Student: The target is the bacterial molybdopterin synthase sulfur carrier subunit: MRVTVKLFATFRDGRFKVEEWDLPEESRLMDVLQPLNIKPKEVAICLVNGRNVNEQHVLKDGDTIALFPPVGGG

The starting antibody Fv, numbered sequentially along each chain, is: VH: QVQLVQSGAEVKKPGASVKVSCKASGYRVLLLLIEWVRQAPRQGLEWMGEIKLVSSHTRLNQKFKDRVTMTRDTSTSTVYMELSSLRSEDTAVYYCARNNYWTEDSYWGQGTLVTVSS VL: DIVMTQTPLSLSVTPGQPASISCRSSQSLLNEFGDTLLYWYLHKPGQPPQLLIYEASNRASGVPDRFSGSGSGTDFTLKISRVEAEDVGVYYCMQAYQMPPTFGGGTKVEIK

In silico complex, binder last:
């Protein structure tokens, strides 16, 4: 399934602002962190299509994921 | 568990290119971030870049940016590193690896010797 | 790029004796979440590198307890309490704090 991953603030440093990914079917929000080498404790806000979700949220084709670190700014 | 298997040794002339493959197998391999590290004779380890199996985008060491291309084939769970305009200094063992910052997971391919000689 | 400086360049150690390897980084490796992104690898000829210590002080699974890592900020140490024949190889520190990841120059450990 195809999703869009958006990174904000310091998560962009040495990475990217926006990428499109091919994820396995039934992937959860927490699975997005593995290819990024981001620990769950480093994430303050997770949005899917603009709405707050938890790490166990099951993703769907066409979803847009936004990840924010605890420190404000952006 | 994750296993990384690389293509065989290569001998090249200066100015040529080499393309090394790294096939991943095991649990949830599509979520892997694969990096490439080389060791030249009498030199230490040197990080070259990384590629995600979930996307075509890469992060490359600036030292190699103009000469290295990394690609992936999700249907075979294989990543490729291509180094162009080879020089004798590029003679090295090239490793693909997967290291996970969440855990102590560290999986390495067996290495691929690339020899560049006149 | 972060420069990683290892000392000594080589050690010749009597079996059963301790060994100590130093690694210094050109800047702090402590991130904003309290993690120190310093790693120790052992590289034996003919084998891929093997992770020994992650995040400065944590032993990887399967690594004997005679290996220990310590240090903070910019100064780090790998200790082997009793060197065994299987410990021969080149030891590298590596930082993953800032892109690109960089390695120390290596420390060759030999049995005398």
């Amino acid at each position: 399934m195809r999703v869009t991953v958006k990174l904000f603030a310091t998560f962009r440093d040495g990475r990217f602002k926006v990428e499109e990914w091919d994820l396995p079917e039934e992937s959860r929000l927490m699975d997005v962190l593995q290819p990024l080498n981001i620990k769950p404790k480093e994430v303050a806000i997770c949005l899917v299509n603009g709405r707050n979700v938890n790490e166990q949220h099951v993703l769907k084709d066409g979803d847009t994921i936004a990840l924010f670190p605890p420190v404000g700014g952006g | 568990q994750v296993q990384l298997v690389q293509s065989g040794a290569e001998v090249k002339k200066p100015g040529a290119s080499v393309k090394v493959s790294c096939k991943a197998s095991g649990y949830r391999v599509l979520l892997l971030l694969i990096e490439w590290v080389r060791q030249a004779p009498r030199q230490g380890l040197e990080w070259m870049g990384e590629i995600k199996l979930v996307s075509s985008h890469t992060r490359l060491n600036q030292k190699f940016k103009d000469r290295v291309t990394m690609t992936r084939d999700t249907s075979t769970s294989t990543v490729y590193m291509e180094l162009s305009s080879l020089r004798s200094e590029d003679t090295a063992v090239y490793y693909c690896a997967r290291n996970n910052y969440w855990t102590e997971d560290s999986y390495w391919g067996q290495g691929t010797l690339v020899t560049v000689s006149s | 790029d972060i420069v990683m400086t290892q000392t000594p360049l080589s050690l010749s150690v009597t079996p059963g004796q301790p060994a100590s390897i130093s690694c210094r980084s050109s800047q702090s490796l402590l991130n904003e979440f309290g993690d120190t992104l310093l790693y120790w690898y052992l590289h034996k000829p003919g084998q891929p590198p093997q992770l020994l210590i992650y995040e400065a002080s944590n032993r990887a699974s399967g690594v004997p307890d005679r290996f220990s890592g310590s240090g903070s900020g910019t100064d780090f140490t790998l200790k082997i309490s009793r060197v065994e024949a299987e410990d021969v190889g080149v030891y590298y520190c590596m930082q993953a704090y800032q892109m690109p990841p960089t390695f120390g120059g290596g420390t060759k450990v030999e049995i005398k």

How does it sit?

Tutor: All structures and binding changes here are computed predictions, not measurements. Heavy Leu31, Leu33, Lys52 and Val54 surround target Pro35, while heavy CDR2 hydrogen-bonds to target Glu19. Heavy Arg28 pairs with target Asp31, and heavy Trp102 lies against target Lys39 and Pro40. Light Phe33, Asp35 and Glu55 meet the basic patch around target Lys39 and Lys41.

Student: What does heavy Arg28→Gly/Ser55→Pro/Asn100→Asp with light Phe33→Leu do?

Tutor: Predicted affinity decreases sharply, and no reliable pose emerges. Glycine cannot keep the salt bridge to target Asp31, and proline lacks the hydroxyl serine offers target Glu19; either loss might matter.

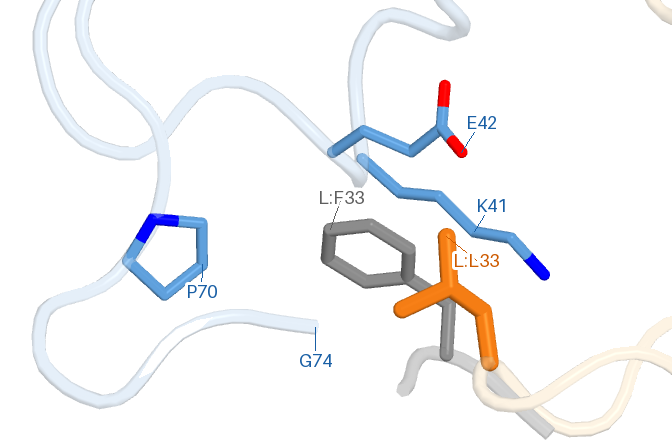
Light Phe33→Leu near target Lys41, Glu42 and Pro70, with the old side chain gray, the new orange and target residues blue. Only one of the repeated predictions is pictured each time, with dashes for its possible hydrogen bonds; the discussion ignores those that don't recur across predictions.

Student: And heavy Lys52→Ile/His57→Ala/Arg59→Asn/Trp102→Leu?

Tutor: This is predicted to be strongly deleterious. The placement is uncertain, but isoleucine and alanine cannot reproduce the polar bonds from heavy Lys52 and His57 to target Glu19.

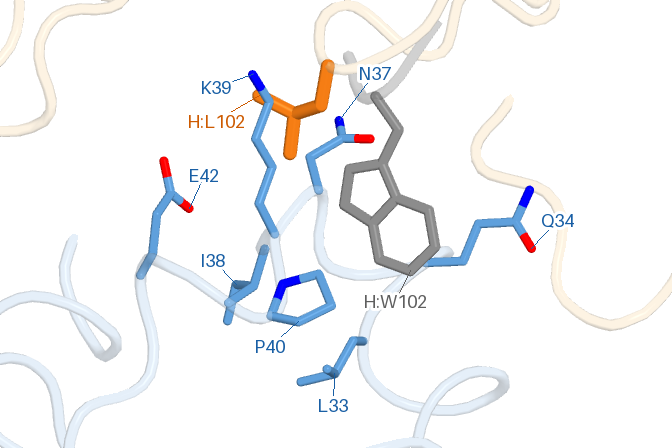
Heavy Trp102→Leu near target Lys39 and Pro40.

Student: What about heavy Tyr101→Arg/Trp102→Tyr with light Glu32→Asp?

Tutor: Predicted affinity falls steeply, leaving no trustworthy pose. Heavy Tyr101 only grazes target Asn37, but an arginine there might be repelled by nearby target Lys39.

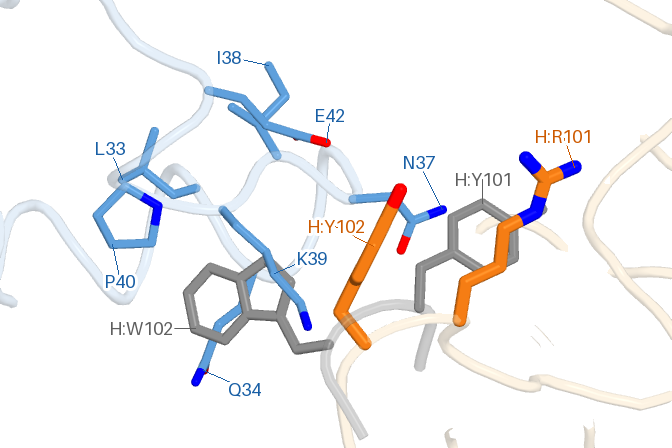
Heavy Tyr101→Arg/Trp102→Tyr near target Asn37, Lys39 and Pro40.

Student: Heavy Val54→Ala/Tyr101→Thr with light Asn31→Ile/Glu32→Asn?

Tutor: Again predicted affinity decreases greatly, without a dependable structure. Only heavy Val54 has substantial contacts beforehand, so reduced hydrophobic cover over target Trp21 and Pro35 is a plausible contributor.

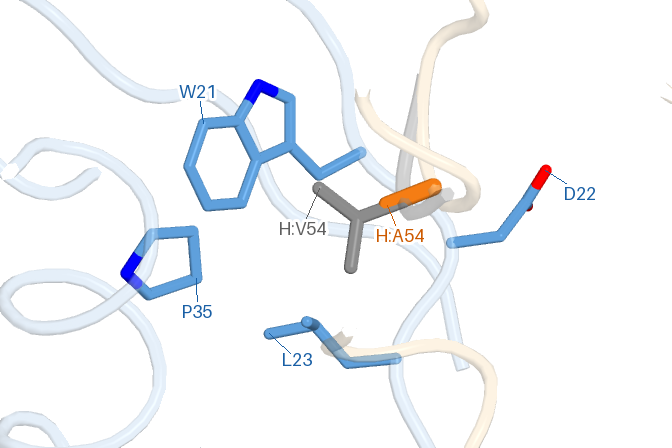
Heavy Val54→Ala beside target Trp21 and Pro35.

Student: How does heavy Arg28→Tyr/Leu31→Met/Val54→Asn with light Phe33→Lys fare?

Tutor: It is predicted to be highly deleterious, and its contacts are unresolved. The mutations remove target Asp31's charged partner, and could put a polar amide against target Trp21 and a positive charge beside target Lys41.

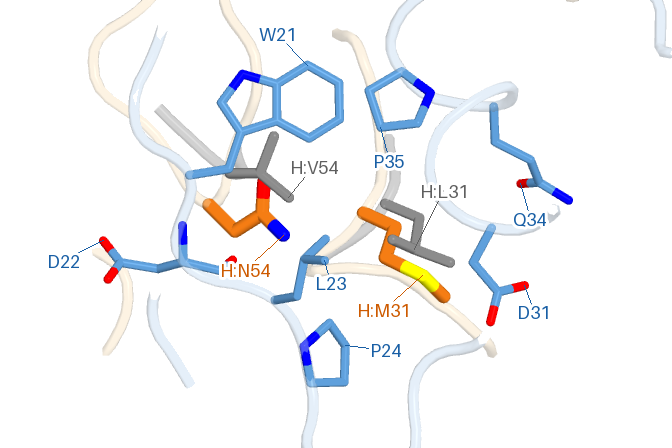
Heavy Leu31→Met/Val54→Asn, overlaid on the earlier pose, near target Trp21, Asp31 and Pro35.

Student: Heavy Leu31→Glu/Leu33→Arg/Arg59→Lys with light Met99→Val?

Tutor: A large decrease in affinity is predicted, with no settled pose. Both heavy leucines rest on target Pro35, whose nonpolar ring probably suits charged replacements poorly.

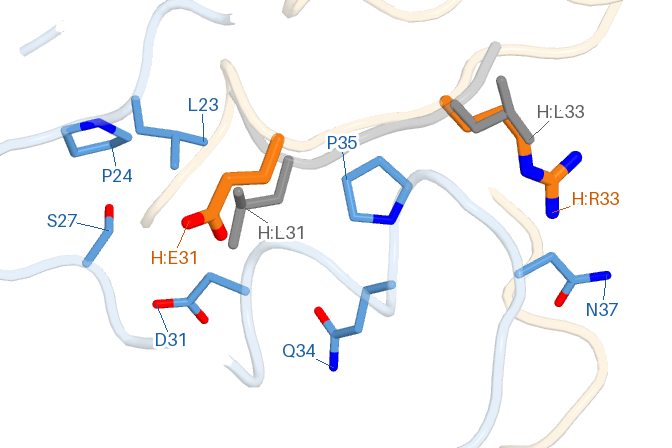
Heavy Leu31→Glu/Leu33→Arg near target Asp31 and Pro35.

Student: What happens with heavy Leu30→Asn/Lys52→Phe and light Glu55→Ser?

Tutor: Predicted affinity decreases. Heavy Phe52 adds contact with target Leu36, but the replaced residues' salt bridges to target Glu19 and Lys39 disappear. Heavy position 30 releases target Pro24, and heavy Leu31, Leu33 and Val54 leave target Pro35, perhaps displaced by the bulky ring.

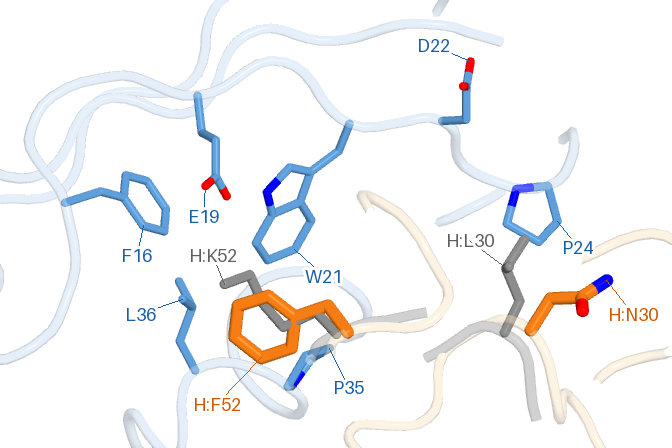
Heavy Leu30→Asn/Lys52→Phe near target Glu19, Trp21, Pro24 and Pro35.

Student: Heavy Arg28→Leu/Leu33→Val/Trp102→Pro with light Phe33→Arg?

Tutor: Predicted affinity drops markedly. No pose is convincing, but losing the salt bridge to target Asp31 and the broad ring against target Lys39 and Pro40 may contribute.

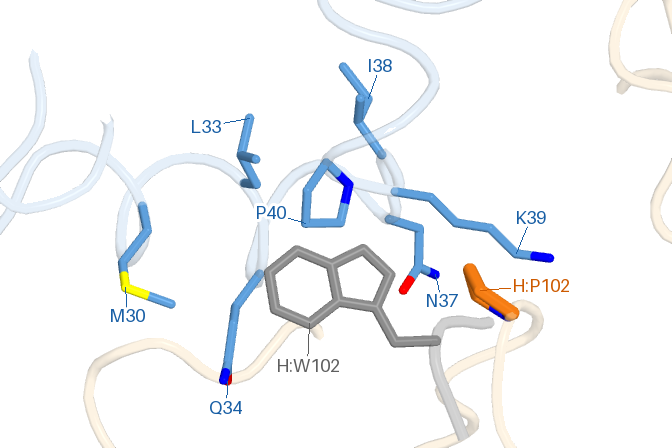
Heavy Trp102→Pro, overlaid on the earlier pose, near target Lys39 and Pro40.

Student: And heavy His57→Asn/Arg59→His/Trp102→Leu?

Tutor: Predicted affinity increases, so this variant replaces the start as the working design. Heavy Asn57 keeps the hydrogen bond to target Glu19, while heavy His59 bonds to target Arg15's backbone without arginine's like charge. Heavy Leu102 lies along target Asn37 to Lys39, its backbone bonding to that lysine. Heavy Arg98 also gains hydrogen bonds to target Gln34 and Asn37. No single mutation can be credited.

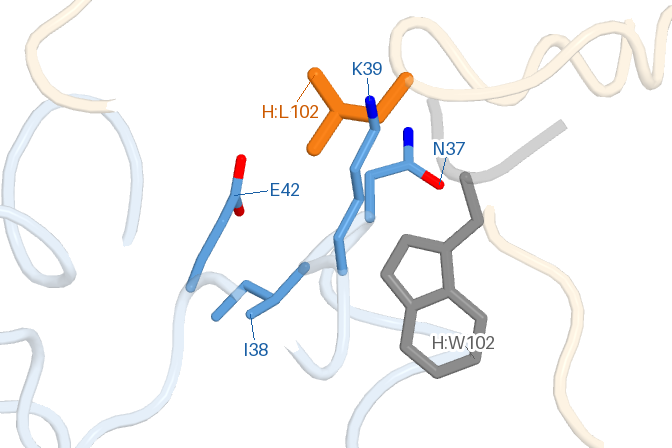
Heavy Trp102→Leu near target Asn37, Ile38 and Lys39, with the old binder overlaid on the new pose.

Student: From there, heavy Leu32→Phe/His59→Arg/Asn100→Gln/Leu102→Trp?

Tutor: That is predicted to be neutral, and the working design stays. Heavy Gln100 bonds to target Gln34's backbone as heavy Arg98 lets go of it. Light Phe33 gains a backbone hydrogen bond to target Lys41, while heavy Arg72 loses a salt bridge to target Asp22. Gains and losses may cancel.

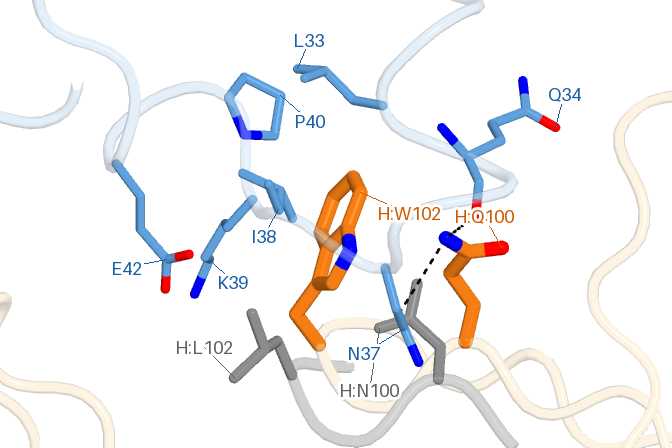
Heavy Asn100→Gln/Leu102→Trp near target Gln34, Lys39 and Pro40.

Student: Heavy His59→Trp/Tyr101→Glu/Leu102→Asn with light Asn31→Tyr?

Tutor: The prediction is strongly deleterious, with no reliable placement. Tryptophan might crowd target Arg15, and asparagine offers target Ile38 less nonpolar surface than leucine does.

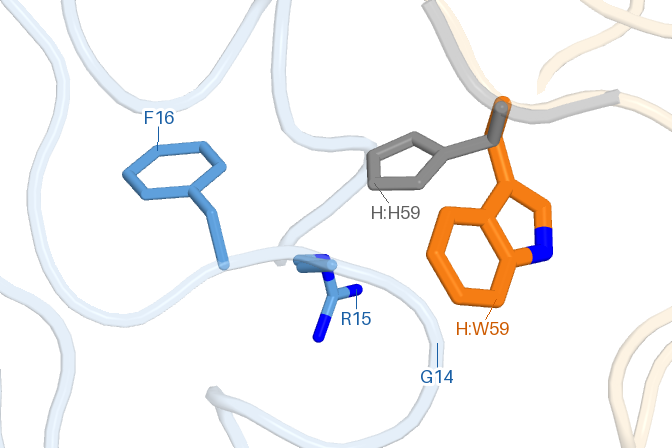
Heavy His59→Trp, overlaid on the earlier pose, near target Gly14, Arg15 and Phe16.

Student: What about heavy Arg28→His/Leu31→Val/Asn57→Gly with light Asn31→Arg?

Tutor: Predicted affinity decreases steeply. Although the new geometry is uncertain, glycine has no side chain for target Glu19, and mostly neutral histidine is probably a poorer partner for target Asp31.

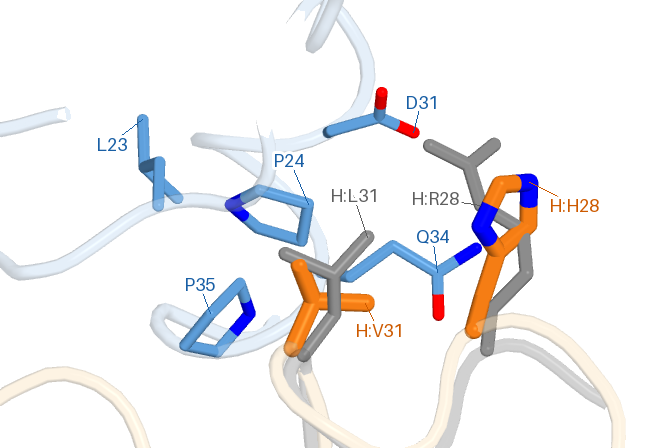
Heavy Arg28→His/Leu31→Val near target Pro24, Asp31 and Pro35.

Student: Heavy Lys52→Ala/Thr58→Pro/His59→Arg/Leu102→Tyr?

Tutor: This variant is predicted to be beneficial and becomes the working design. Heavy Ala52 gives up the salt bridge to target Glu19 but still touches target Pro35. Heavy Ser56 gains a backbone hydrogen bond to that glutamate, and heavy Ser55 meets target Trp21, although contacts with target Asp22 vanish. Heavy Tyr102 rests against target Ile38 and Lys39. Perhaps heavy CDR2 settles into a better fit.

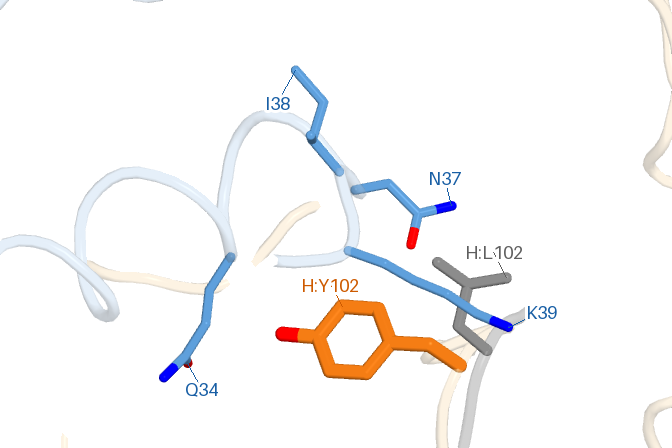
Heavy Leu102→Tyr near target Ile38 and Lys39, with the old binder overlaid on the new pose.

Student: How about heavy Arg28→Gln/Leu31→Trp/Leu33→Met/Tyr101→Thr?

Tutor: Predicted affinity decreases. Heavy Trp31 reaches further, to target Leu23, Pro24 and Ser27, and heavy Thr101 hydrogen-bonds to target Asn37. However, heavy Gln28 loses the salt bridge to target Asp31, which may outweigh the extra packing.

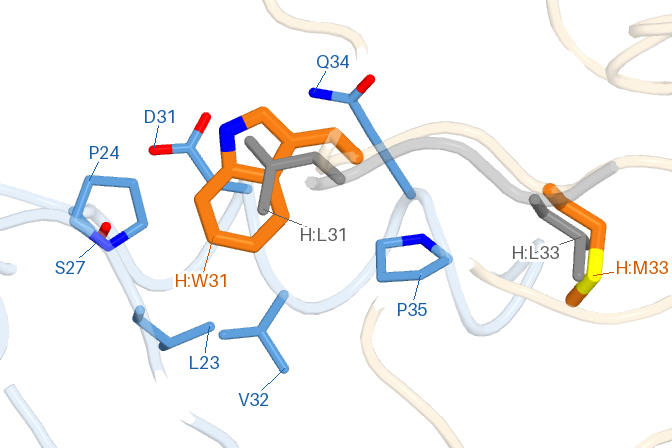
Heavy Leu31→Trp/Leu33→Met near target Leu23, Pro24 and Pro35.

Student: Heavy Arg28→Lys/Arg59→Tyr/Tyr102→Met with light Phe33→Leu?

Tutor: A large loss of affinity is predicted, although heavy Lys28 keeps its salt bridge and heavy Met102 packs widely. The cost may lie elsewhere: heavy position 59 loses target Arg15, light position 33 loses target Pro70, heavy Ser55 leaves target Trp21, and heavy Ser56 stops bonding to target Glu19.

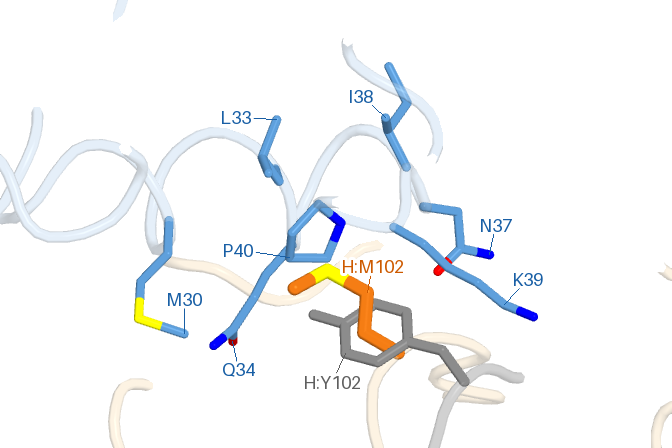
Heavy Tyr102→Met near target Leu33, Gln34, Ile38 and Lys39.

Student: And heavy Val54→Ile/Tyr102→Asp with light Glu55→Tyr?

Tutor: It is predicted to be severely deleterious. Heavy Ile54 adds target Leu23 and heavy Asp102 pairs with target Lys39, but light positions 35 and 55 lose their salt bridges to that lysine. Light Phe33 also leaves target Pro70, suggesting a loosened light chain.

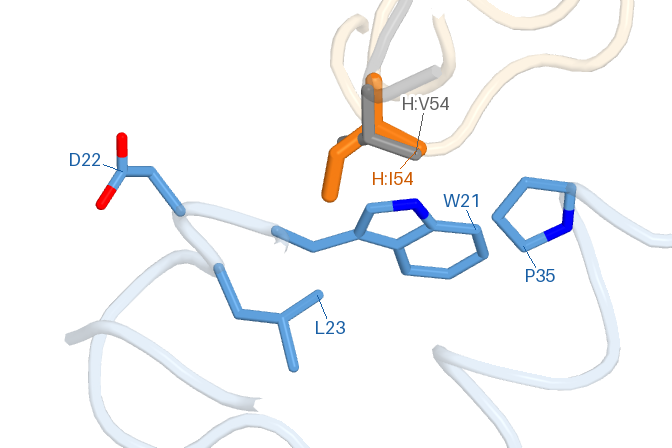
Heavy Val54→Ile beside target Trp21, Leu23 and Pro35.

Student: Heavy Leu32→Phe/Asn57→His/Asn100→Gly/Thr103→Glu?

Tutor: Predicted affinity increases, and these mutations are kept. Heavy Glu103 forms a salt bridge with target Lys39 where threonine has no lasting contact, while heavy Tyr102 and light Asp35 give up interactions with that lysine. Heavy His57 retains target Phe16 and Glu19, and heavy Arg28 adds a bond to target Glu25's backbone. Heavy Tyr101 now lies against target Leu33 and Gln34, possibly helped by the neighboring glycine's flexibility.

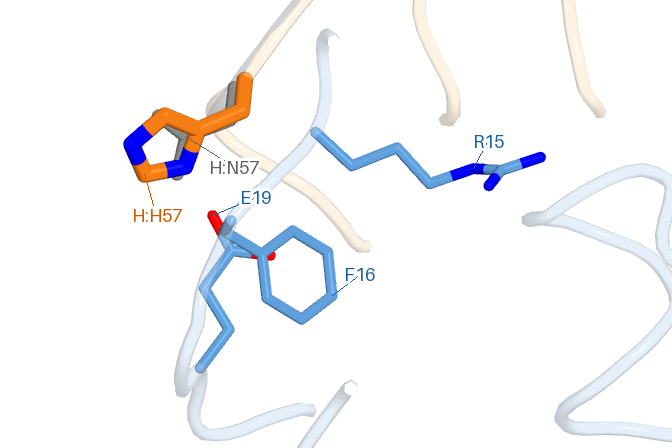
Heavy Asn57→His near target Arg15, Phe16 and Glu19.

Student: Which design is best overall?

Tutor: That variant, with a confidently modelled interface and predicted affinity far above the start: VH: QVQLVQSGAEVKKPGASVKVSCKASGYRVLLFLIEWVRQAPRQGLEWMGEIALVSSHPRLNQKFKDRVTMTRDTSTSTVYMELSSLRSEDTAVYYCARNGYYEEDSYWGQGTLVTVSS VL: DIVMTQTPLSLSVTPGQPASISCRSSQSLLNEFGDTLLYWYLHKPGQPPQLLIYEASNRASGVPDRFSGSGSGTDFTLKISRVEAEDVGVYYCMQAYQMPPTFGGGTKVEIK

It carries heavy Leu32→Phe/Lys52→Ala/Thr58→Pro/Asn100→Gly/Trp102→Tyr/Thr103→Glu. Heavy His57 and Arg59 are restored, and the light chain is unchanged.

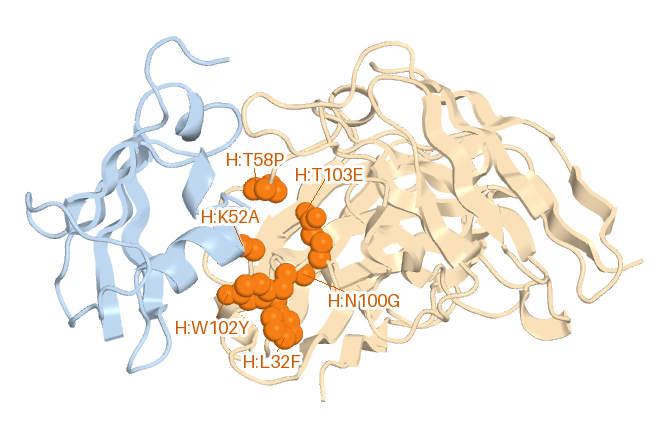
The final complex, with the target pale blue, the binder pale orange and side chains differing from the start as orange spheres.

Student: So what does this target want?

Tutor: The predictions favor modest nonpolar side chains at heavy 31, 52 and 54 around target Pro35, and hydrogen-bond donors for target Glu19: serines at heavy 55 and 56, and histidine or asparagine at 57. They favor complementary charges, with heavy Arg28 facing target Asp31, heavy Glu103 facing target Lys39 and light Asp35 facing target Lys41. Aromatic rings complete the interface, heavy Tyr101 between target Leu33 and Lys39, and light Phe33 against target Lys41, Glu42 and Pro70.

They disfavor variants that put charged residues at heavy 31 and 33, remove the charge at heavy 28, or replace light Phe33 or Glu55, and extra packing does not reliably make up for lost polar bonds. Since the mutations come in groups, each preference remains an inference.